Engineer: The target is a Nudix hydrolase domain-containing protein from Ammoniphilus: MAEKIVQENPDQHIYLTFSPDLFSERPDHVLVIPIYEGKLLFTCHSERGWELPGGKIEPGETASQATIRETWEETGATILAPKQIGEYRVESNEQVGFIKAIYLAKVVSIGPRPKGFETDDAALFGLDINTNQPQFSPYMKDIVFASIQKKLGTEIQLPT

The starting nanobody, numbered sequentially, is: QVQLVESGGGLVQPRGSLRLSCAASGFTSEIILMSWYRQAPGKEREMVSTILIAGARTNYSDSVKGRFTISRDNAKNTVYLHMNSLKPEDTAVYYCNAILVGANPWGQGTQVTVSS

The two are predicted to dock like this:
Amino acid sequence: MAEKIVQENPDQHIYLTFSPDLFSERPDHVLVIPIYEGKLLFTCHSERGWELPGGKIEPGETASQATIRETWEETGATILAPKQIGEYRVESNEQVGFIKAIYLAKVVSIGPRPKGFETDDAALFGLDINTNQPQFSPYMKDIVFASIQKKLGTEIQLPT
Amino acid sequence: QVQLVESGGGLVQPRGSLRLSCAASGFTSEIILMSWYRQAPGKEREMVSTILIAGARTNYSDSVKGRFTISRDNAKNTVYLHMNSLKPEDTAVYYCNAILVGANPWGQGTQVTVSS
């Protein structure tokens, strides 16, 4: 069933769907929901704080490949069975937003985090983590993360 | 089942050059990224360089930038590390690593020794 959630402010609005029929063929970024033993694996961005892994899909790379790469680069984790469960974009009055594919993935192991990337640390949090605390990235404080948490709690079968 | 085989290590004089190879075989899922790491005696294993297999992106640690070059030969499933301007500080066991779907195998390592 298609679903879109629009959150507006003077300069921005958010389009979010968890319905596969609405997913774009060519997303620009991935946002990754890595699940390890029933918990969320976060990375600590050096400037933004704790957040889900993600980033730009590189030229020649699929969204699934980017999901695997970004999770490893930011957390040191090896993942299995990445599956797109959602998509969102944030648009301003001045420009079309980046399309971000939301991927759920099973973490099978966590190794040493590679150095030389933008993140300082990685950690596991409960699915019900309250991200409205100062150490969390602003990206974890919007309707997108709240909607993901709701889906994980009620409607999506977690990998394990 | 995935095997990564390093070769090309040896003894080299300072400011010399060496080429390491890492051949991958036995994989059933695609390789996403391959990396070179090294471990000197008494030190932690550290990343040296990475290469994205599905694209062109490469990364280097600060200690090797401008001296080392990572490259690939997709027909042979092989990644190379071209090491120039070698220093005694580059002495280490060099390991190949690959990131696949669900797997993160390591090679057995090849010794590089730069005489002092």

How does it sit?

Analyst: All structures and binding effects here are computed, not measured. The binder's I32, L33, I99 and V101 cover a target patch comprising Q65, I68, W72 and L80. Its R57 forms salt bridges with the target's E58 and E73, and its G102 makes a backbone hydrogen bond with the target's I79 strand.

Engineer: The binder's edits begin with I to Y at position 32, L to F at 52 and R to K at 57. On the target, I32 touches Q65 and I68, L52 meets E58 and R69, and R57 makes those bridges. Is predicted binding tighter?

Analyst: No, far looser, with no reliable pose. The added rings may crowd the interface, but no single edit can be blamed.

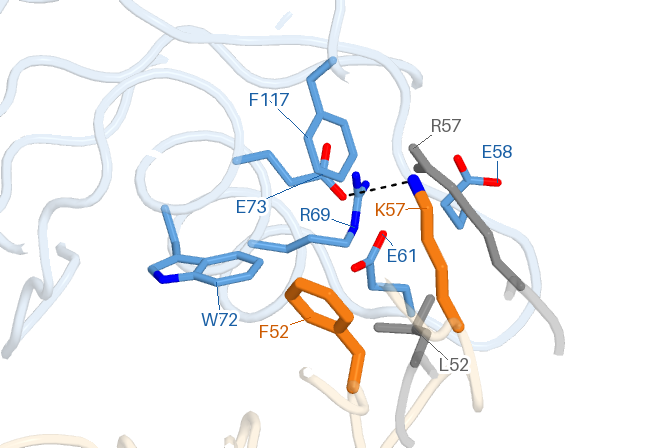
R to K at 57 and L to F at 52 near target E58, R69 and E73, with old side chains gray, new ones orange and target residues blue. In every panel, a dashed line is a polar contact in that particular model; the text counts only contacts that most of the models share.

Engineer: V to D at position 101, where valine rests on the target's I68 and L80. Tighter or looser in the model?

Analyst: Much looser. No dependable pose emerges, so contacts cannot explain it.

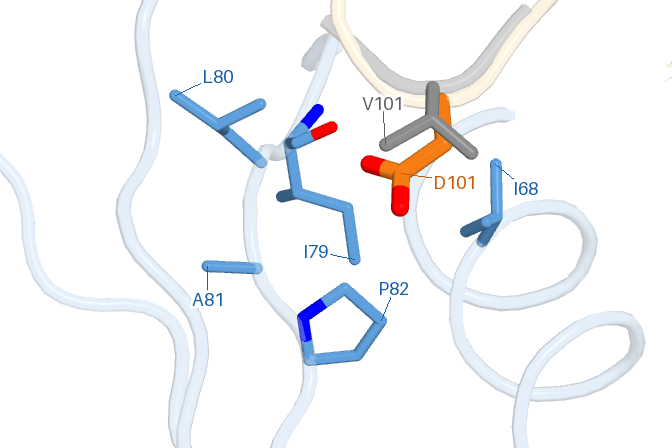
V to D at 101, overlaid on the earlier pose, near target I68, L80 and A81.

Engineer: How would predicted binding shift with S to N at 35, L to F at 100 and G to K at 102? S35 grazes the target's W72, L100 brushes I68, T78 and I79, and G102 bonds to I79.

Analyst: Hardly at all, though the pose moves. The I79 bond and E58 bridge disappear, perhaps offset by new contacts with the target's S109, P112 and W72. The starting design remains the current lead.

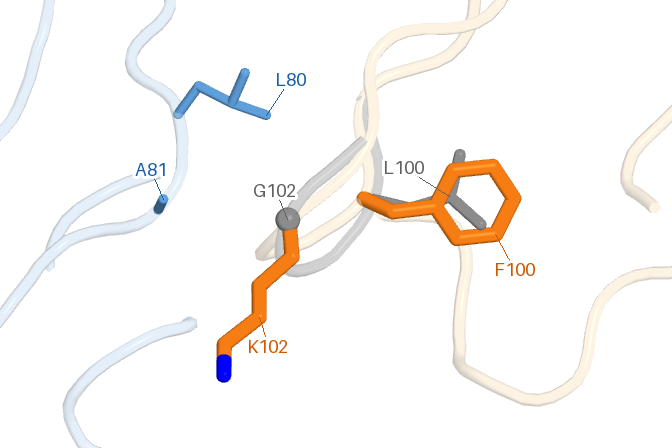
G to K at 102 and L to F at 100 near target L80 and A81, with the old binder overlaid on the new pose.

Engineer: I to Y at 32, against the target's Q65 and I68, plus A to T at 54, which skims P59 through E61 and Q65. Is the modelled grip tighter?

Analyst: No, far weaker, without a trustworthy pose. Both variants with Y32 fare badly, suggesting limited room there, though neither isolates it.

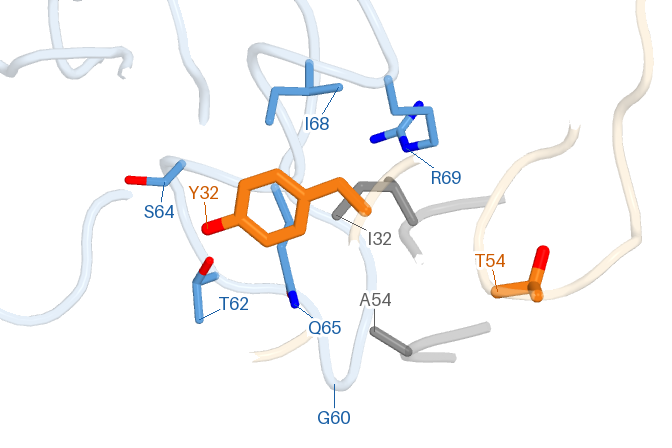
I to Y at 32 and A to T at 54 near target G60, Q65 and I68.

Engineer: L to V at 52, V to D at 101 and N to R at 104. L52 contacts the target's E58 and R69, V101 covers I68 and L80, and N104 grazes W72 and T78. Tighter or looser?

Analyst: Far tighter, by prediction, making this the current lead. V52 keeps R69, D101 keeps I68 and hydrogen-bonds to A81's backbone, and R104 lies against W72. The binder's A54 also settles onto the target's G60 and E61. Since D101 alone fares badly, its value seems to depend on its companions.

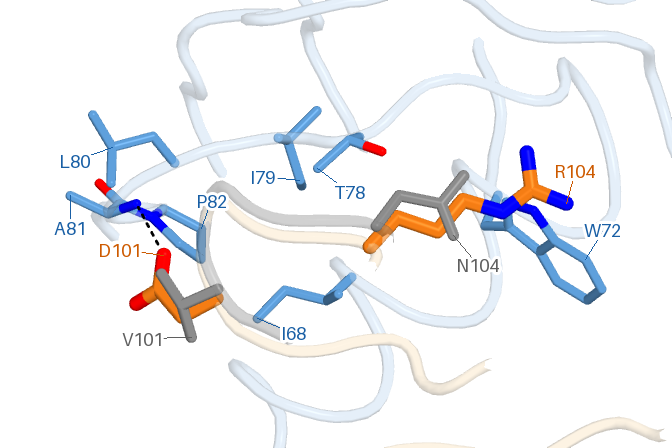
V to D at 101 and N to R at 104 near target I68, W72 and A81.

Engineer: What would L to K at 33 do? That leucine now sits against the target's R69 and W72.

Analyst: Predicted binding weakens sharply, leaving no credible pose. Lysine probably puts positive charge beside R69 where a hydrophobic side chain fits better.

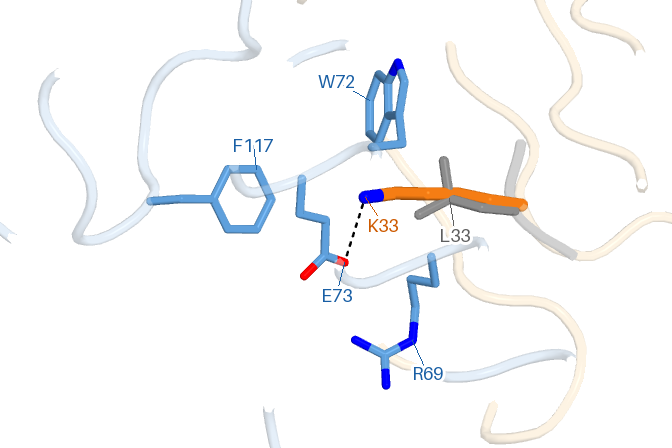
L to K at 33 near target R69 and W72.

Engineer: I to V at 32, which touches the target's Q65, I68 and R69, with A to G at 56, which has no lasting contact. Is computed binding tighter?

Analyst: Yes, and both edits carry forward. V32 keeps those partners and G56 stays clear. A smaller side chain or more flexible loop may help, but the contacts don't say.

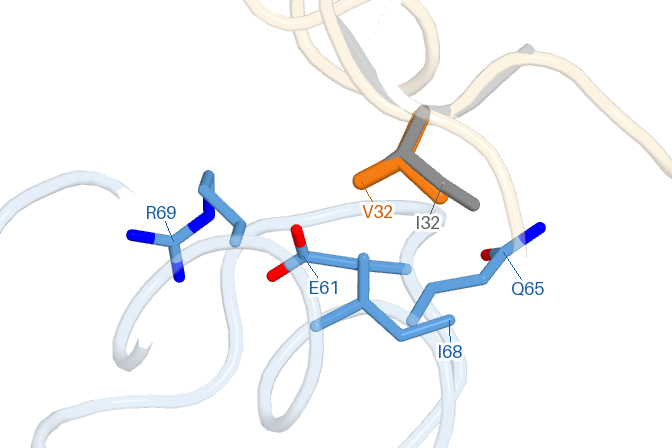
I to V at 32 near target Q65, I68 and R69.

Engineer: L to P at 33, R to G at 57 and A to G at 103. L33 meets the target's R69 and W72, R57 bridges E58 and E73, and A103 brushes T78. Tighter or looser?

Analyst: Much looser in the model, with no convincing pose. Glycine cannot form salt bridges and proline may distort CDR1, so either could contribute.

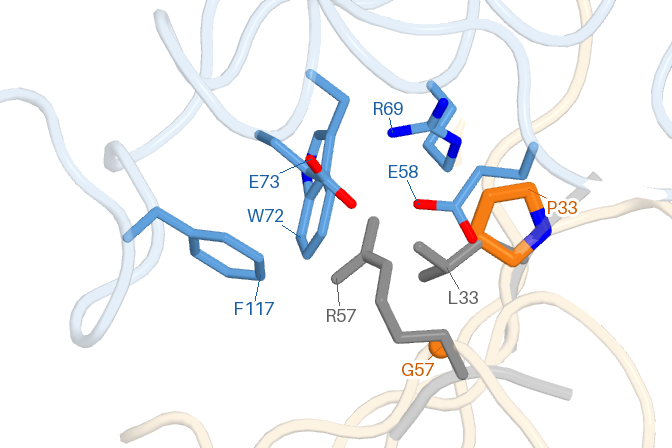
R to G at 57 and L to P at 33, overlaid on the earlier pose, near target E58, W72 and E73.

Engineer: How would binding shift with N to V at 59, I to L at 99 and G to E at 102? These contact the target's F117, W72 and I79, respectively.

Analyst: It would likely weaken. Those contacts survive, L99 adds I68 and E102 adds L80, but the binder's T50 leaves W72. The cause is unclear.

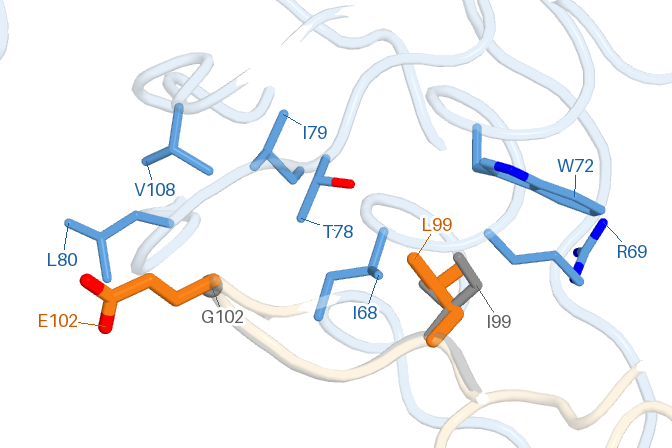
G to E at 102 and I to L at 99 near target I68, W72, I79 and L80.

Engineer: G to I at 55, G to F at 102 and R to F at 104. G55 skims the target's P59, G102 bonds to I79, and R104 now only grazes W72 and T78. Is predicted binding tighter?

Analyst: No, far looser, and the pose is unresolved. Replacing glycines with bulky residues may strain the loops.

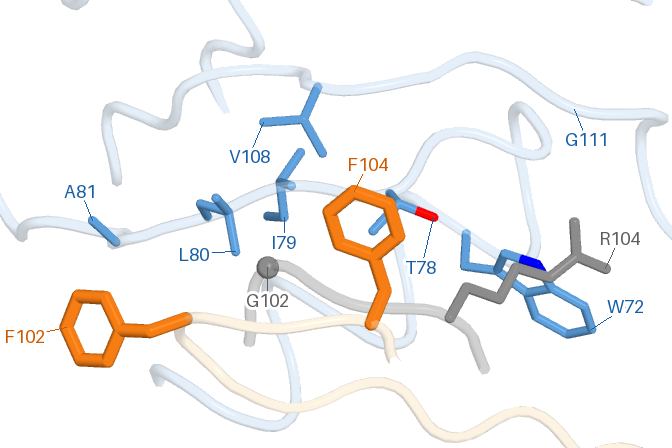
G to F at 102 and R to F at 104 near target W72, T78 and I79.

Engineer: N to G at 59, where asparagine leans on the target's F117. Tighter or looser?

Analyst: Neither, really, in the prediction, so the current lead stays. That contact goes, as does the one between binder T50 and target W72, suggesting both are dispensable.

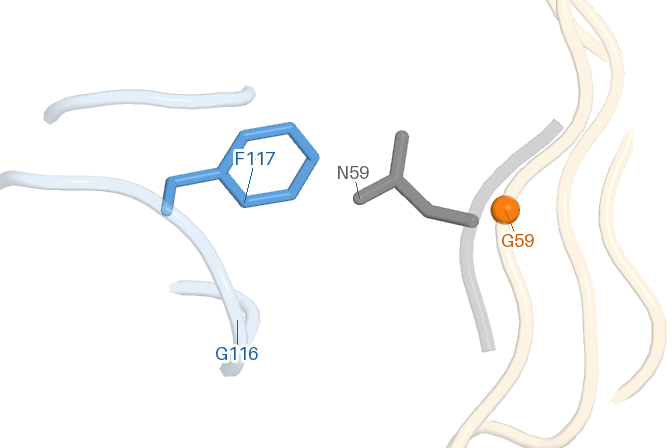
N to G at 59 near target G116 and F117.

Engineer: What about R to K at 57, L to P at 100 and D to T at 101? R57 bridges the target's E58 and E73, L100 brushes I68 and I79, and D101 contacts I68 and A81.

Analyst: Expect much weaker binding. K57 bridges only E58, P100 meets I68, T101 loses steady contact, and G102's bond to I79 disappears. Lysine may lack arginine's ability to span both glutamates, while proline may bend CDR3 away.

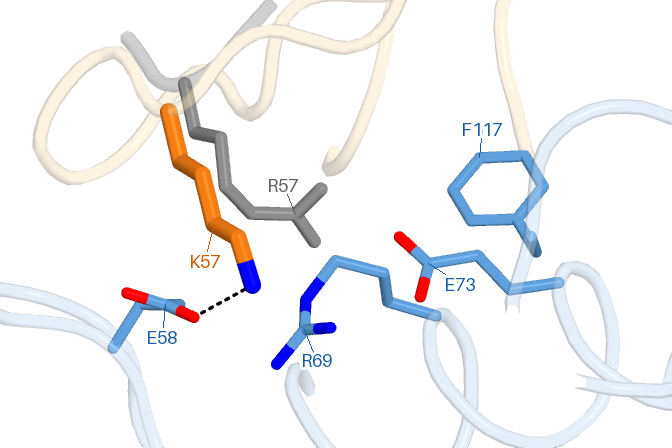
R to K at 57 near target E58 and E73.

Engineer: E to Q at 30, which hydrogen-bonds to the target's Q65, and V to W at 52, which touches R69. Is modelled binding tighter?

Analyst: No, looser. Q30 keeps its bond, and W52 adds the target's E73 and F117. However, the binder's L33, T50 and A54 lose R69, W72 and G60, respectively, so the large ring may displace its neighbors.

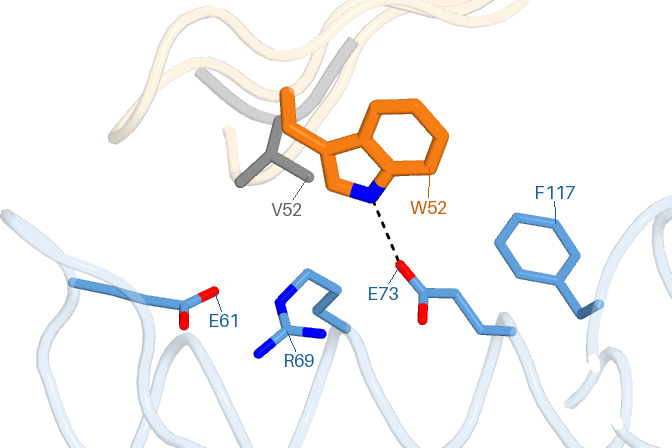
V to W at 52 near target R69, E73 and F117.

Engineer: T to N at 50, G to K at 55 and R to M at 104. T50 rests on the target's W72, G55 skims P59, and R104 grazes W72 and T78. Tighter or looser?

Analyst: Far looser, as computed. K55 reaches E58 and P59, but N50 and M104 only brush W72, and L33 loses R69. Poorer packing along the helix may contribute.

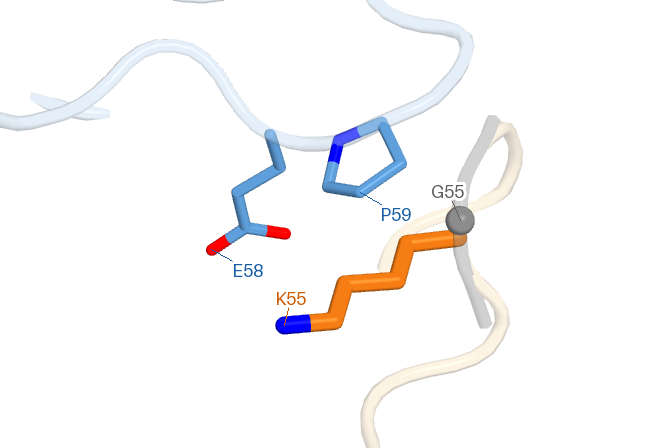
G to K at 55 near target E58 and P59.

Engineer: How would binding respond to G to Y at 55, R to L at 57 and L to I at 100? G55 lies near the target's P59, R57 pairs with E58 and E73, and L100 brushes I68 and I79.

Analyst: It would probably drop steeply, and no firm pose appears. Leucine cannot pair with glutamates, and tyrosine may crowd the loop.

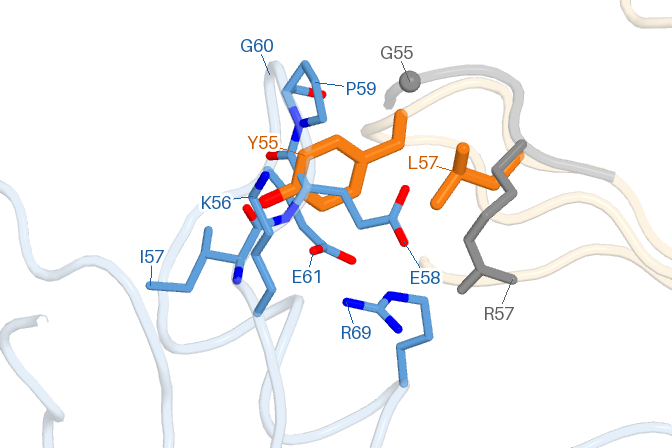
R to L at 57 and G to Y at 55, overlaid on the earlier pose, near target E58 and P59.

Engineer: I to L at 99 alone, where isoleucine contacts the target's W72. Is predicted binding tighter?

Analyst: Yes, and this becomes the current lead. Leucine branches farther from the backbone, apparently letting it reach I68 as well as W72. Its earlier setback therefore probably comes from the accompanying edits at 59 or 102.

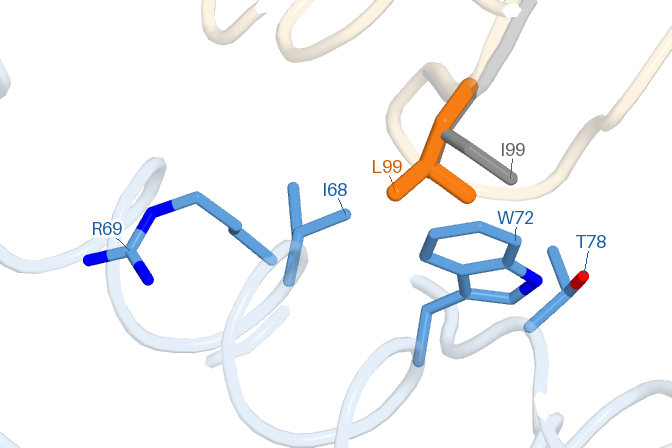
I to L at 99 near target I68 and W72.

Engineer: V to I at 32 and D to V at 101. V32 touches the target's Q65, I68 and R69, while D101 contacts I68 and A81. Tighter or looser?

Analyst: Looser, by prediction. I32 loses R69, and V101 trades the A81 hydrogen bond for packing against L80. Either loss could matter.

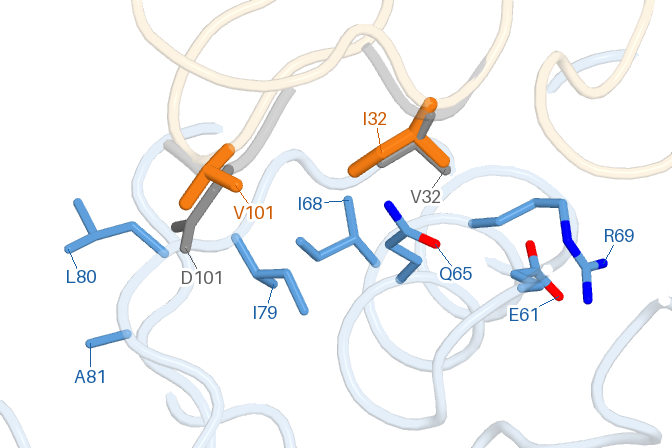
D to V at 101 and V to I at 32 near target I68, R69, L80 and A81.

Engineer: Which design is best overall?

Analyst: The one carrying V32, V52, G56, L99, D101 and R104: QVQLVESGGGLVQPRGSLRLSCAASGFTSEIVLMSWYRQAPGKEREMVSTIVIAGGRTNYSDSVKGRFTISRDNAKNTVYLHMNSLKPEDTAVYYCNALLDGARPWGQGTQVTVSS

It has a confidently modelled interface and far tighter predicted binding than the start.

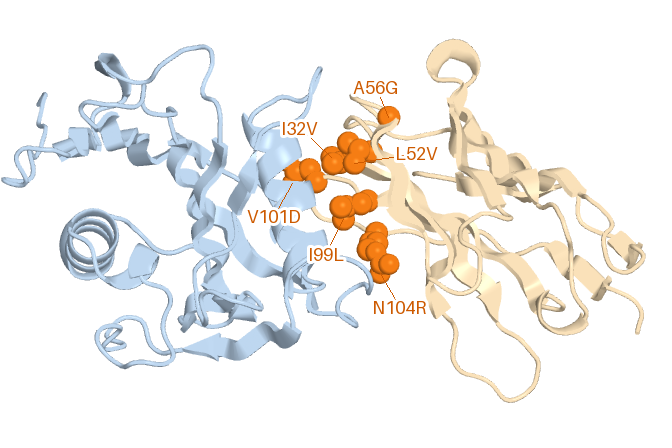
The final complex, with target pale blue, binder pale orange and changed side chains as orange spheres.

Engineer: What does this target want from a binder?

Analyst: The predictions favor aliphatic side chains against its I68, R69 and W72: leucines at binder positions 33 and 99, and compact valines at 32 and 52. Around that core, they favor R57 bridging the target's E58 and E73, glycines at 55 and 102 bonding to the backbone of its P59 and I79, and D101 bonding to its A81, provided V52 and R104 accompany it. Binder position 59 seems to need no side chain.

They disfavor lysine at 33 and, less certainly because those edits come in groups, aromatic rings at 32 or 52, bulk at 55 and replacing R57.